Researcher: The target is the bacterial hydrogenase assembly chaperone HypC/HupF: MCIAVPMKIVELNYPMAICEAKGVRREVNLMLLDESNVKVGDYVVVHVGTAIEVIREEEAKKIWELYEEIEALLEEG

The starting antibody Fv, numbered sequentially along each chain, is: VH: QVQLVQSGAEVKKPGSSVKVSCKASGGTFSYYSFHWVRQAPGQGLEWIGRIAPDVDTVNYNQKFKGRATITADKSTSTAYMELSSLRSEDTAVYYCARPSEPGDVVLDYWGQGTLVTVSS VL: QIQLTQSPSSLSASVGDRVTITCSASSSVSEIYWYQQKPGKAPKAWIYYTSKLASGVPSRFSGSGSGTDYTLTISSLQPEDFATYYCQQISITTDTFGGGTKVEIK

Structure prediction before any mutation:
């Protein structure tokens, strides 16, 4: 429930953004990140509506692969 | 339980102002954006604006810029919408609404609505 | 600022009819959300992200579309489906509702 998820910035009006992951768009607060370090297309780690870190696209993909693996294992149980 | 309770109905004269309140319970107030949407009798929904209380940013429908003021008081968990220079076409039910989850953009919870009647 | 035009503004249909409501955007959008509203009630979120039904929404409802053209379809209209349906688009600066489509019993 309270896990942090990677999302891509698709619209930006600092300090707010619309971010997207897996077909879901969310409004995200970027106040913890420097304005100069964020742009449309960047990936961020989002926790409870707030971006806490900018990450690389490869890292974002790996994180989602892990979450999807965990979800699949829970469904087998 | 999420609840949005709005202030009561108002009757106003043209040229005056109205301020509608929306007290939220259930969840942490500052985690959610609060939206204001109005509906004139027999008409469709019209988005007025939204506030993100945590960062105190407000976005307005351009139609209402200069007349609408949206604010929030985190200490009382209350959002406000003030509309000035009222005209008869401002007669409507005014709703506050918020999403179900922090960052959601779809409005799952709605207040009961506040009828504002503007008549001379 | 994006405008949403819904068609038709109203329609009369019989129970069992297939009903299609359209929502056209003035410029391309990523997705559309739909709300159902019954008289005297606040709107209810109905369809998320163009095609995902909200919890409790019957499977006779579907949503589709892309770019500027989106639809809500009811495959076999039921008595409880008589309501007004609104589309919505959301951006970082503004939200927009369509004008609504009222579905009435014939």
């Amino acid at each position: 429930m309270c896990i942090a998820v990677p999302m891509k910035i698709v619209e930006l009006n600092y300090p707010m953004a619309i971010c997207e992951a897996k077909g879901v768009r969310r409004e995200v607060n970027l106040m913890l990140l420097d304005e100069s370090n964020v742009k449309v297309g960047d990936y961020v780690v989002v926790h409870v509506g707030t971006a806490i870190e900018v990450i690389r696209e490869e890292e974002a993909k790996k994180i989602w692969e892990l979450y999807e693996e965990i979800e699949a294992l829970l469904e087998e149980g | 339980q999420v609840q949005l309770v709005q202030s009561g109905a108002e009757v106003k004269k043209p040229g005056s102002s109205v301020k509608v309140s929306c007290k939220a319970s259930g969840g942490t107030f500052s985690y959610y954006s609060f939206h204001w949407v109005r509906q004139a009798p027999g008409q469709g929904l019209e988005w007025i604006g939204r506030i993100a209380p945590d960062v105190d940013t407000v976005n307005y429908n351009q139609k209402f810029k200069g007349r609408a003021t949206i604010t929030a008081d985190k200490s009382t968990s209350t959002a406000y919408m003030e509309l000035s220079s009222l005209r008869s076409e401002d007669t409507a039910v005014y709703y506050c609404a918020r999403p179900s989850e922090p960052g959601d953009v779809v409005l799952d919870y709605w207040g009961q609505g506040t009828l504002v009647t503007v008549s001379s | 600022q994006i405008q949403l035009t819904q068609s038709p503004s109203s329609l009369s249909a019989s129970v069992g009819d297939r009903v299609t409501i359209t929502c056209s955007a003035s410029s391309s959008v990523s997705e559309i959300y739909w709300y159902q509203q019954k008289p005297g009630k606040a709107p209810k979120a109905w369809i998320y992200y163009t095609s995902k039904l909200a919890s409790g929404v019957p499977s006779r409802f579907s949503g589709s579309g892309s770019g500027t053209d989106y639809t809500l379809t009811i495959s076999s209209l039921q008595p409880e489906d008589f309501a007004t349906y609104y589309c919505q688009q959301i951006s970082i600066t503004t939200d927009t509702f369509g004008g609504g489509t009222k579905v009435e019993i014939k």

Modeller: Every structure and binding effect here is a computer prediction, not a measurement.

Researcher: In the heavy chain, H:Asp104 forms a salt bridge with target Arg26, and H:Val105 rests against that arginine. Is binding worse or better with H:p.Asp104Arg/H:p.Val105Lys?

Modeller: Worse, by prediction, so the starting design remains the parent sequence. No reliable pose emerges. Placing positive charges beside Arg26 probably turns attraction into repulsion, though neither mutation is assessed alone.

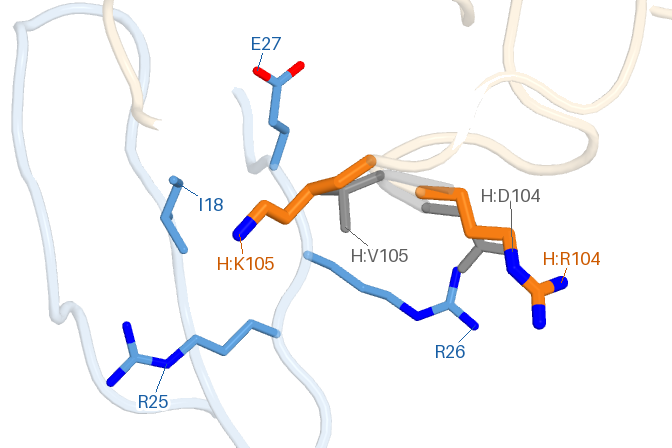
H:p.Asp104Arg/H:p.Val105Lys, with old side chains gray, new ones orange, and target Ile18, Arg25, Arg26 and Glu27 blue. Each close-up shows one of several predicted models, with close polar atoms joined by dashes; the text counts only contacts that most of the models share.

Researcher: H:Asp54 hydrogen-bonds to target Asn29, while H:Val55 contacts target Pro15, Met16 and Met31. How's binding affected by H:p.Asp54Ala/H:p.Val55Ala?

Modeller: Positively, in the model, and this mutant becomes the parent sequence. H:Ala54 only grazes target Asn29 and Met31, while H:Ala55 still meets both methionines. Small nonpolar residues may suit this largely hydrophobic patch well enough to offset the lost hydrogen bond.

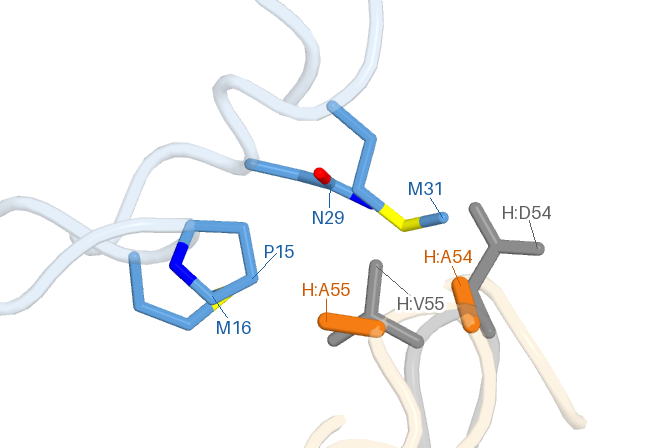
H:p.Asp54Ala/H:p.Val55Ala beside target Pro15, Met16, Asn29 and Met31.

Researcher: H:Ala55 lies against those methionines, and H:Gly103 shares a backbone-to-backbone hydrogen bond with target Glu27. H:p.Ala55Tyr/H:p.Gly103Arg would impair recognition. True?

Modeller: True, predicted recognition is severely impaired, with no dependable docking. Tyrosine may crowd the methionines, or arginine may disrupt the close backbone pairing that glycine allows.

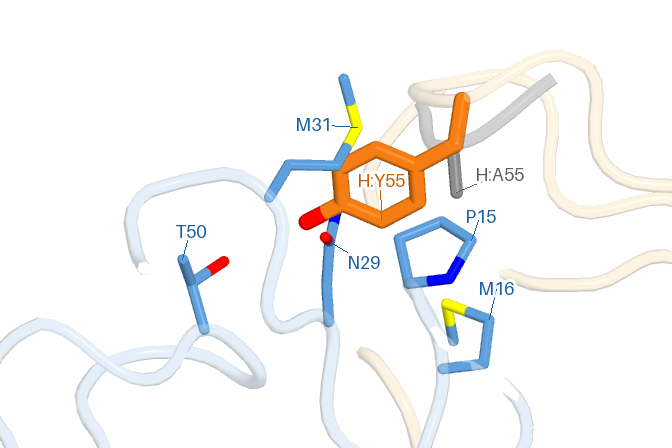
H:p.Ala55Tyr laid onto the parent's pose, with target Pro15, Met16, Asn29, Met31 and Thr50.

Researcher: In the light chain, L:Glu31 lies along target Arg25 and forms a salt bridge with it. L:Ile92 makes a backbone hydrogen bond to target Glu11 and covers Glu11 to Asn13 and Met16 to Ile18. Does L:p.Glu31Gln/L:p.Ile92Pro raise, lower or preserve binding?

Modeller: It lowers predicted binding sharply, leaving the pose uncertain. Glutamine removes the charge, while proline restricts the backbone and lacks an amide hydrogen to donate. Either could be responsible.

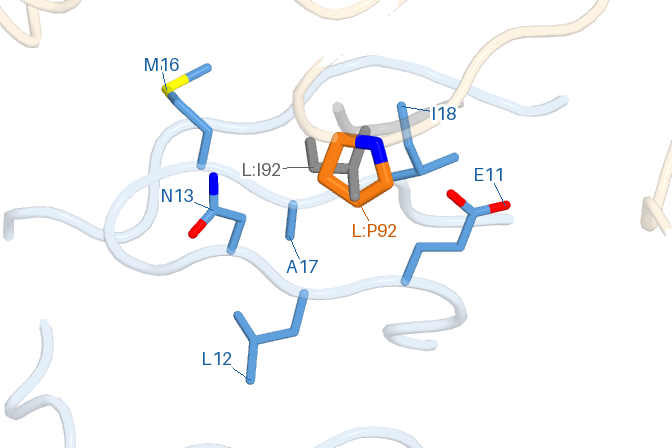
L:p.Ile92Pro among target Glu11, Leu12, Asn13, Met16, Ala17 and Ile18.

Researcher: H:Arg50 makes a salt bridge with target Glu27, and H:Ala52 touches target Met16. Is the effect of H:p.Arg50Glu/H:p.Ala52Ser on affinity positive, negative or null?

Modeller: Strongly negative, as computed, and no convincing complex forms. The charge reversal would set one carboxylate against another, and serine may be a poorer neighbour for methionine.

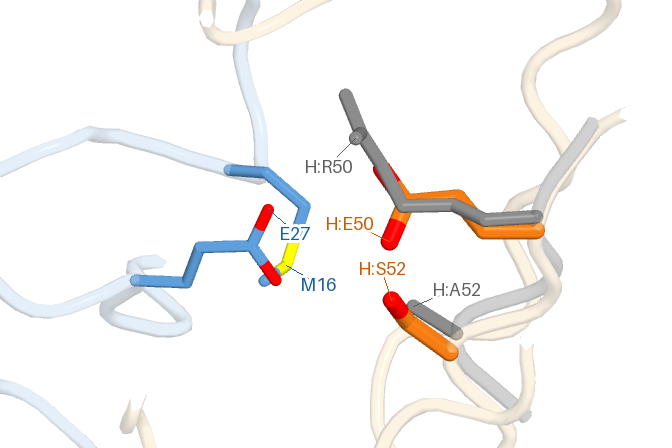
H:p.Arg50Glu/H:p.Ala52Ser near target Met16 and Glu27.

Researcher: H:Ala52 sits against target Met16, and H:Val105 against target Arg26. After H:p.Ala52Tyr/H:p.Val105Tyr, does the binder attach better?

Modeller: No, it is predicted to attach far less well. H:Tyr52 contacts target Met16 and hydrogen-bonds to Glu27, while H:Tyr105 reaches target Ile18, Arg25 and Glu27. The light chain gains contacts with target Arg26 and Asn13 but loses some packing against Val24 and Arg25, and H:Ser33 loses its hydrogen bond to target Glu27. The rings seem to make their contacts at the expense of better ones.

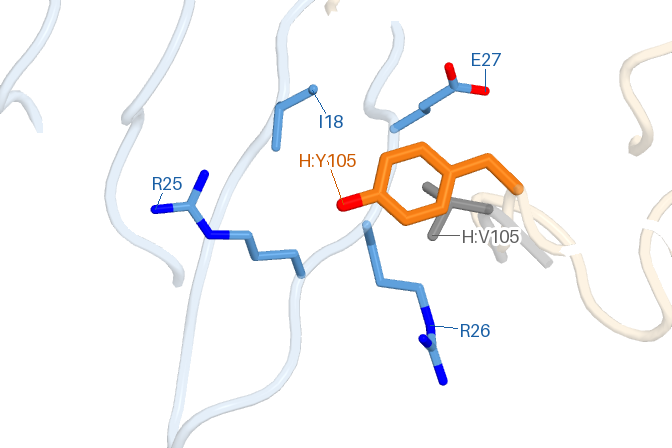
H:p.Val105Tyr with target Ile18, Arg25, Arg26 and Glu27.

Researcher: H:Ala54 skims target Asn29 and Met31, and L:Ser91 just brushes target Glu11 and Ile18. Is binding worse or better with H:p.Ala54Trp/L:p.Ser91Phe?

Modeller: Much worse in the prediction, which cannot place the binder reliably. Light contact need not mean spare room, and one or both sites may be too tight for an aromatic ring.

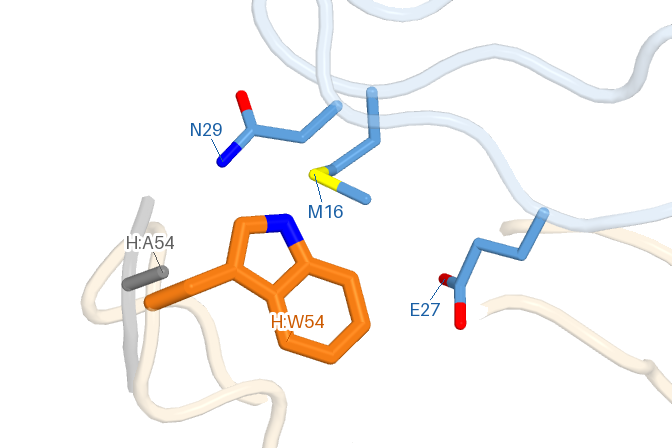
H:p.Ala54Trp beside target Met16, Glu27 and Asn29.

Researcher: L:Glu31 pairs with target Arg25. How's binding affected by L:p.Glu31Lys alone?

Modeller: Negatively, according to the model. The binder adopts a different pose, with L:Lys31 against target Val40. Repulsion from target Arg25 plausibly disfavours the original arrangement.

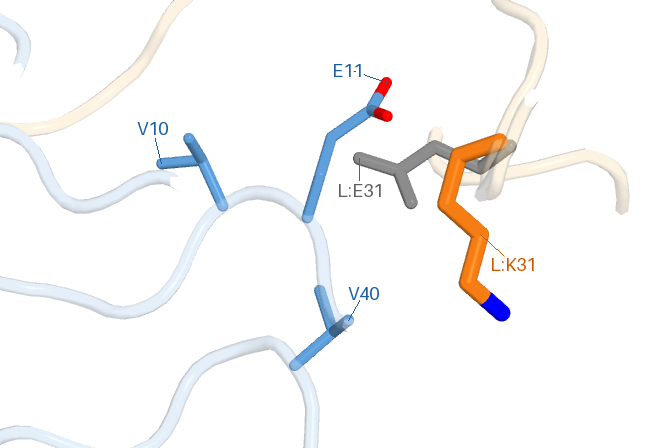
L:p.Glu31Lys with the parent laid onto the new pose, near target Val10, Glu11 and Val40.

Researcher: H:Gly103 bonds to the backbone of target Glu27, and L:Glu31 bridges to target Arg25. H:p.Gly103Lys/L:p.Glu31Thr would impair recognition. True?

Modeller: True, modelled recognition suffers greatly, and no clear pose results. Adding a positive charge and removing a negative one probably both sit badly beside target Arg25 and Arg26. Losing glycine may also strain the loop.

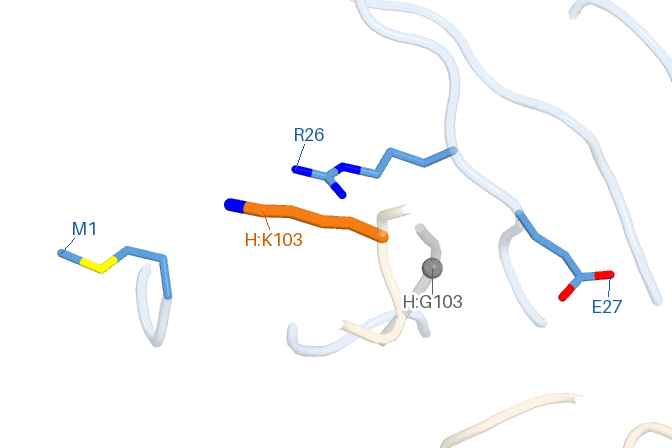
H:p.Gly103Lys laid onto the parent's pose, with target Met1, Arg26 and Glu27.

Researcher: Next to that backbone bond from H:Gly103, H:Asp104 pairs with target Arg26. Does H:p.Gly103Asp/H:p.Asp104Pro raise, lower or preserve binding?

Modeller: It lowers expected binding greatly, with no trustworthy pose. The loop keeps its net charge, so charge alone appears insufficient. Backbone shape and the acid's placement probably matter too.

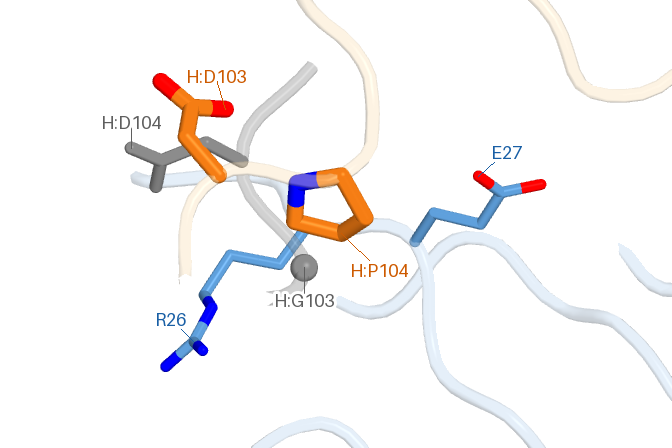
H:p.Gly103Asp/H:p.Asp104Pro beside target Arg26 and Glu27.

Researcher: With H:Ala52 touching target Met16 and H:Gly103 bonded to target Glu27, is the effect of H:p.Ala52Leu/H:p.Gly103Asn on affinity positive, negative or null?

Modeller: Very negative, by prediction, and the docking is unresolved. Neither mutation changes charge, which points to crowding or backbone strain at one or both sites.

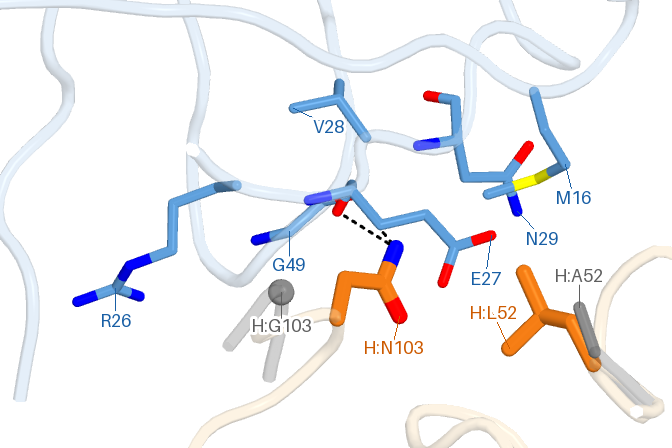
H:p.Ala52Leu/H:p.Gly103Asn with target Met16, Arg26, Glu27, Val28, Asn29 and Gly49.

Researcher: L:Ser91 lightly touches target Glu11 and Ile18, and L:Ile92 spans the strands carrying them. After L:p.Ser91Ile/L:p.Ile92Val, does the binder attach better?

Modeller: No, computed attachment is far poorer, without a settled pose. Isoleucine may be too bulky in place of serine, or the shorter valine may cover the strands less fully.

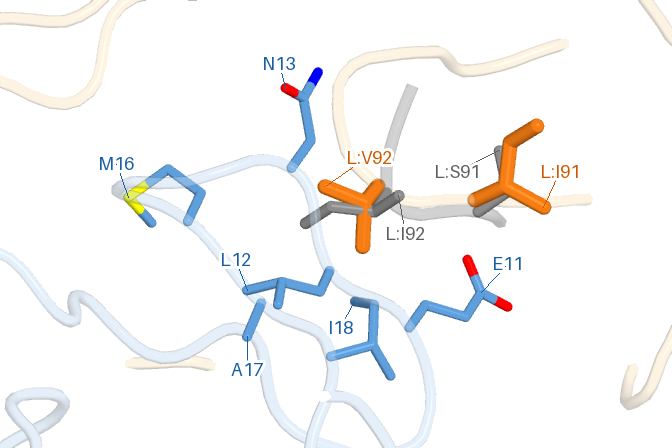
L:p.Ser91Ile/L:p.Ile92Val among target Glu11, Leu12, Asn13, Met16, Ala17 and Ile18.

Researcher: H:Thr57 rests on target Pro15. Is binding worse or better with H:p.Thr57Ala?

Modeller: Better, as predicted, and the mutation joins the parent sequence. H:Ala57 keeps the contact, while H:Ala55 trades target Met16 and Met31 for Pro15. A smaller side chain without a hydroxyl may let the loop settle more comfortably around the proline ring.

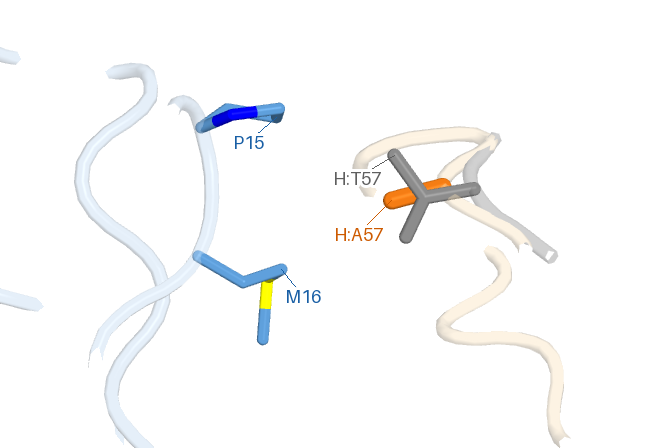
H:p.Thr57Ala near target Pro15 and Met16.

Researcher: L:Glu31 still has its packing and salt bridge with target Arg25. How's binding affected by L:p.Glu31Trp?

Modeller: Negatively, in the prediction. Tryptophan lies against that arginine, but the salt bridge goes, as do the hydrogen bond and packing from L:Ser30. L:Tyr49 gains a bond to the arginine's backbone and H:Ala57 reaches target Met16, apparently too little to compensate.

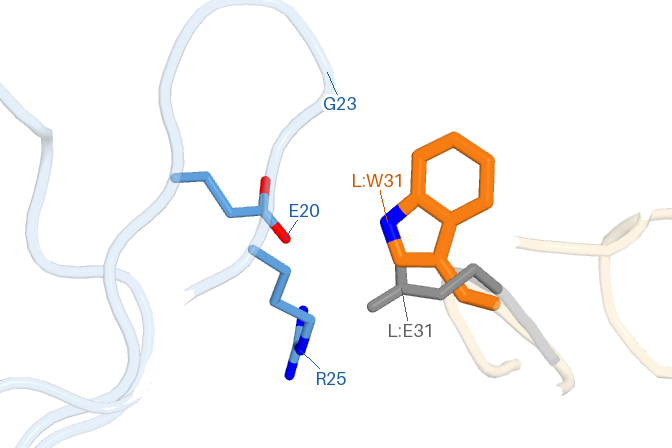
L:p.Glu31Trp beside target Glu20, Gly23 and Arg25.

Researcher: H:Pro53 has no consistent target contact, and L:Glu31 pairs with target Arg25. H:p.Pro53Val/L:p.Glu31Asp would impair recognition. True?

Modeller: Not true; predicted recognition improves, and both mutations are kept. H:Val53 makes no steady contact either, and L:Asp31 loses the salt bridge, merely grazing target Gly23. H:Ala55 regains target Met31, and L:Tyr49 hydrogen-bonds to the backbone of target Arg25. These contacts don't fully explain the gain. Aspartate may retain a longer-range attraction while valine relaxes its loop, but their contributions cannot be separated.

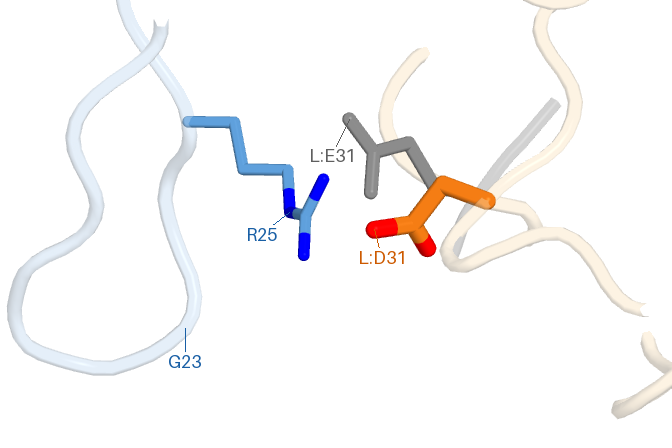
L:p.Glu31Asp near target Gly23 and Arg25.

Researcher: Which design is best overall?

Modeller: The one carrying H:p.Pro53Val/H:p.Asp54Ala/H:p.Val55Ala/H:p.Thr57Ala/L:p.Glu31Asp. It is predicted to bind far better than the start, with a confidently modelled interface: VH: QVQLVQSGAEVKKPGSSVKVSCKASGGTFSYYSFHWVRQAPGQGLEWIGRIAVAADAVNYNQKFKGRATITADKSTSTAYMELSSLRSEDTAVYYCARPSEPGDVVLDYWGQGTLVTVSS VL: QIQLTQSPSSLSASVGDRVTITCSASSSVSDIYWYQQKPGKAPKAWIYYTSKLASGVPSRFSGSGSGTDYTLTISSLQPEDFATYYCQQISITTDTFGGGTKVEIK

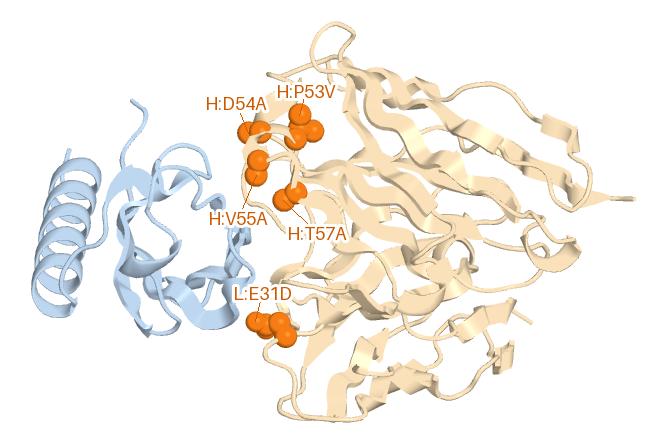
The whole final complex, with the target pale blue, the binder pale orange and side chains that differ from the start as orange spheres.

Researcher: What does this target want from a binder?

Modeller: The predictions favour matching the charges and backbone of the target strand from Val24 to Glu27. Along it, Glu27 takes a positive H:Arg50, a hydrogen bond from H:Ser33 and backbone pairing with H:Gly103. Arg26 takes an acidic H:Asp104, a compact H:Val105 and a backbone bond from H:Pro102. Arg25 bonds to L:Ser30 and to L:Tyr49, which also covers Val24. An acid at L:31 appears preferred, even without a salt bridge.

Around that strand, they favour nonpolar contact: L:Ile92 across the target's Glu11 to Ile18 region, H:Tyr31 and H:Pro102 against target Val48, and alanines at H:52, H:54, H:55 and H:57 facing the target's Pro15, Met16 and Met31 patch.

They disfavour positive charges near the target's arginines, an acid at H:50, bulky residues in place of H:Ala52, H:Ala54, H:Ala55 or L:Ser91, and replacing H:Gly103 or L:Ile92. Most of those warnings come from paired mutations, so each position's share remains an inference.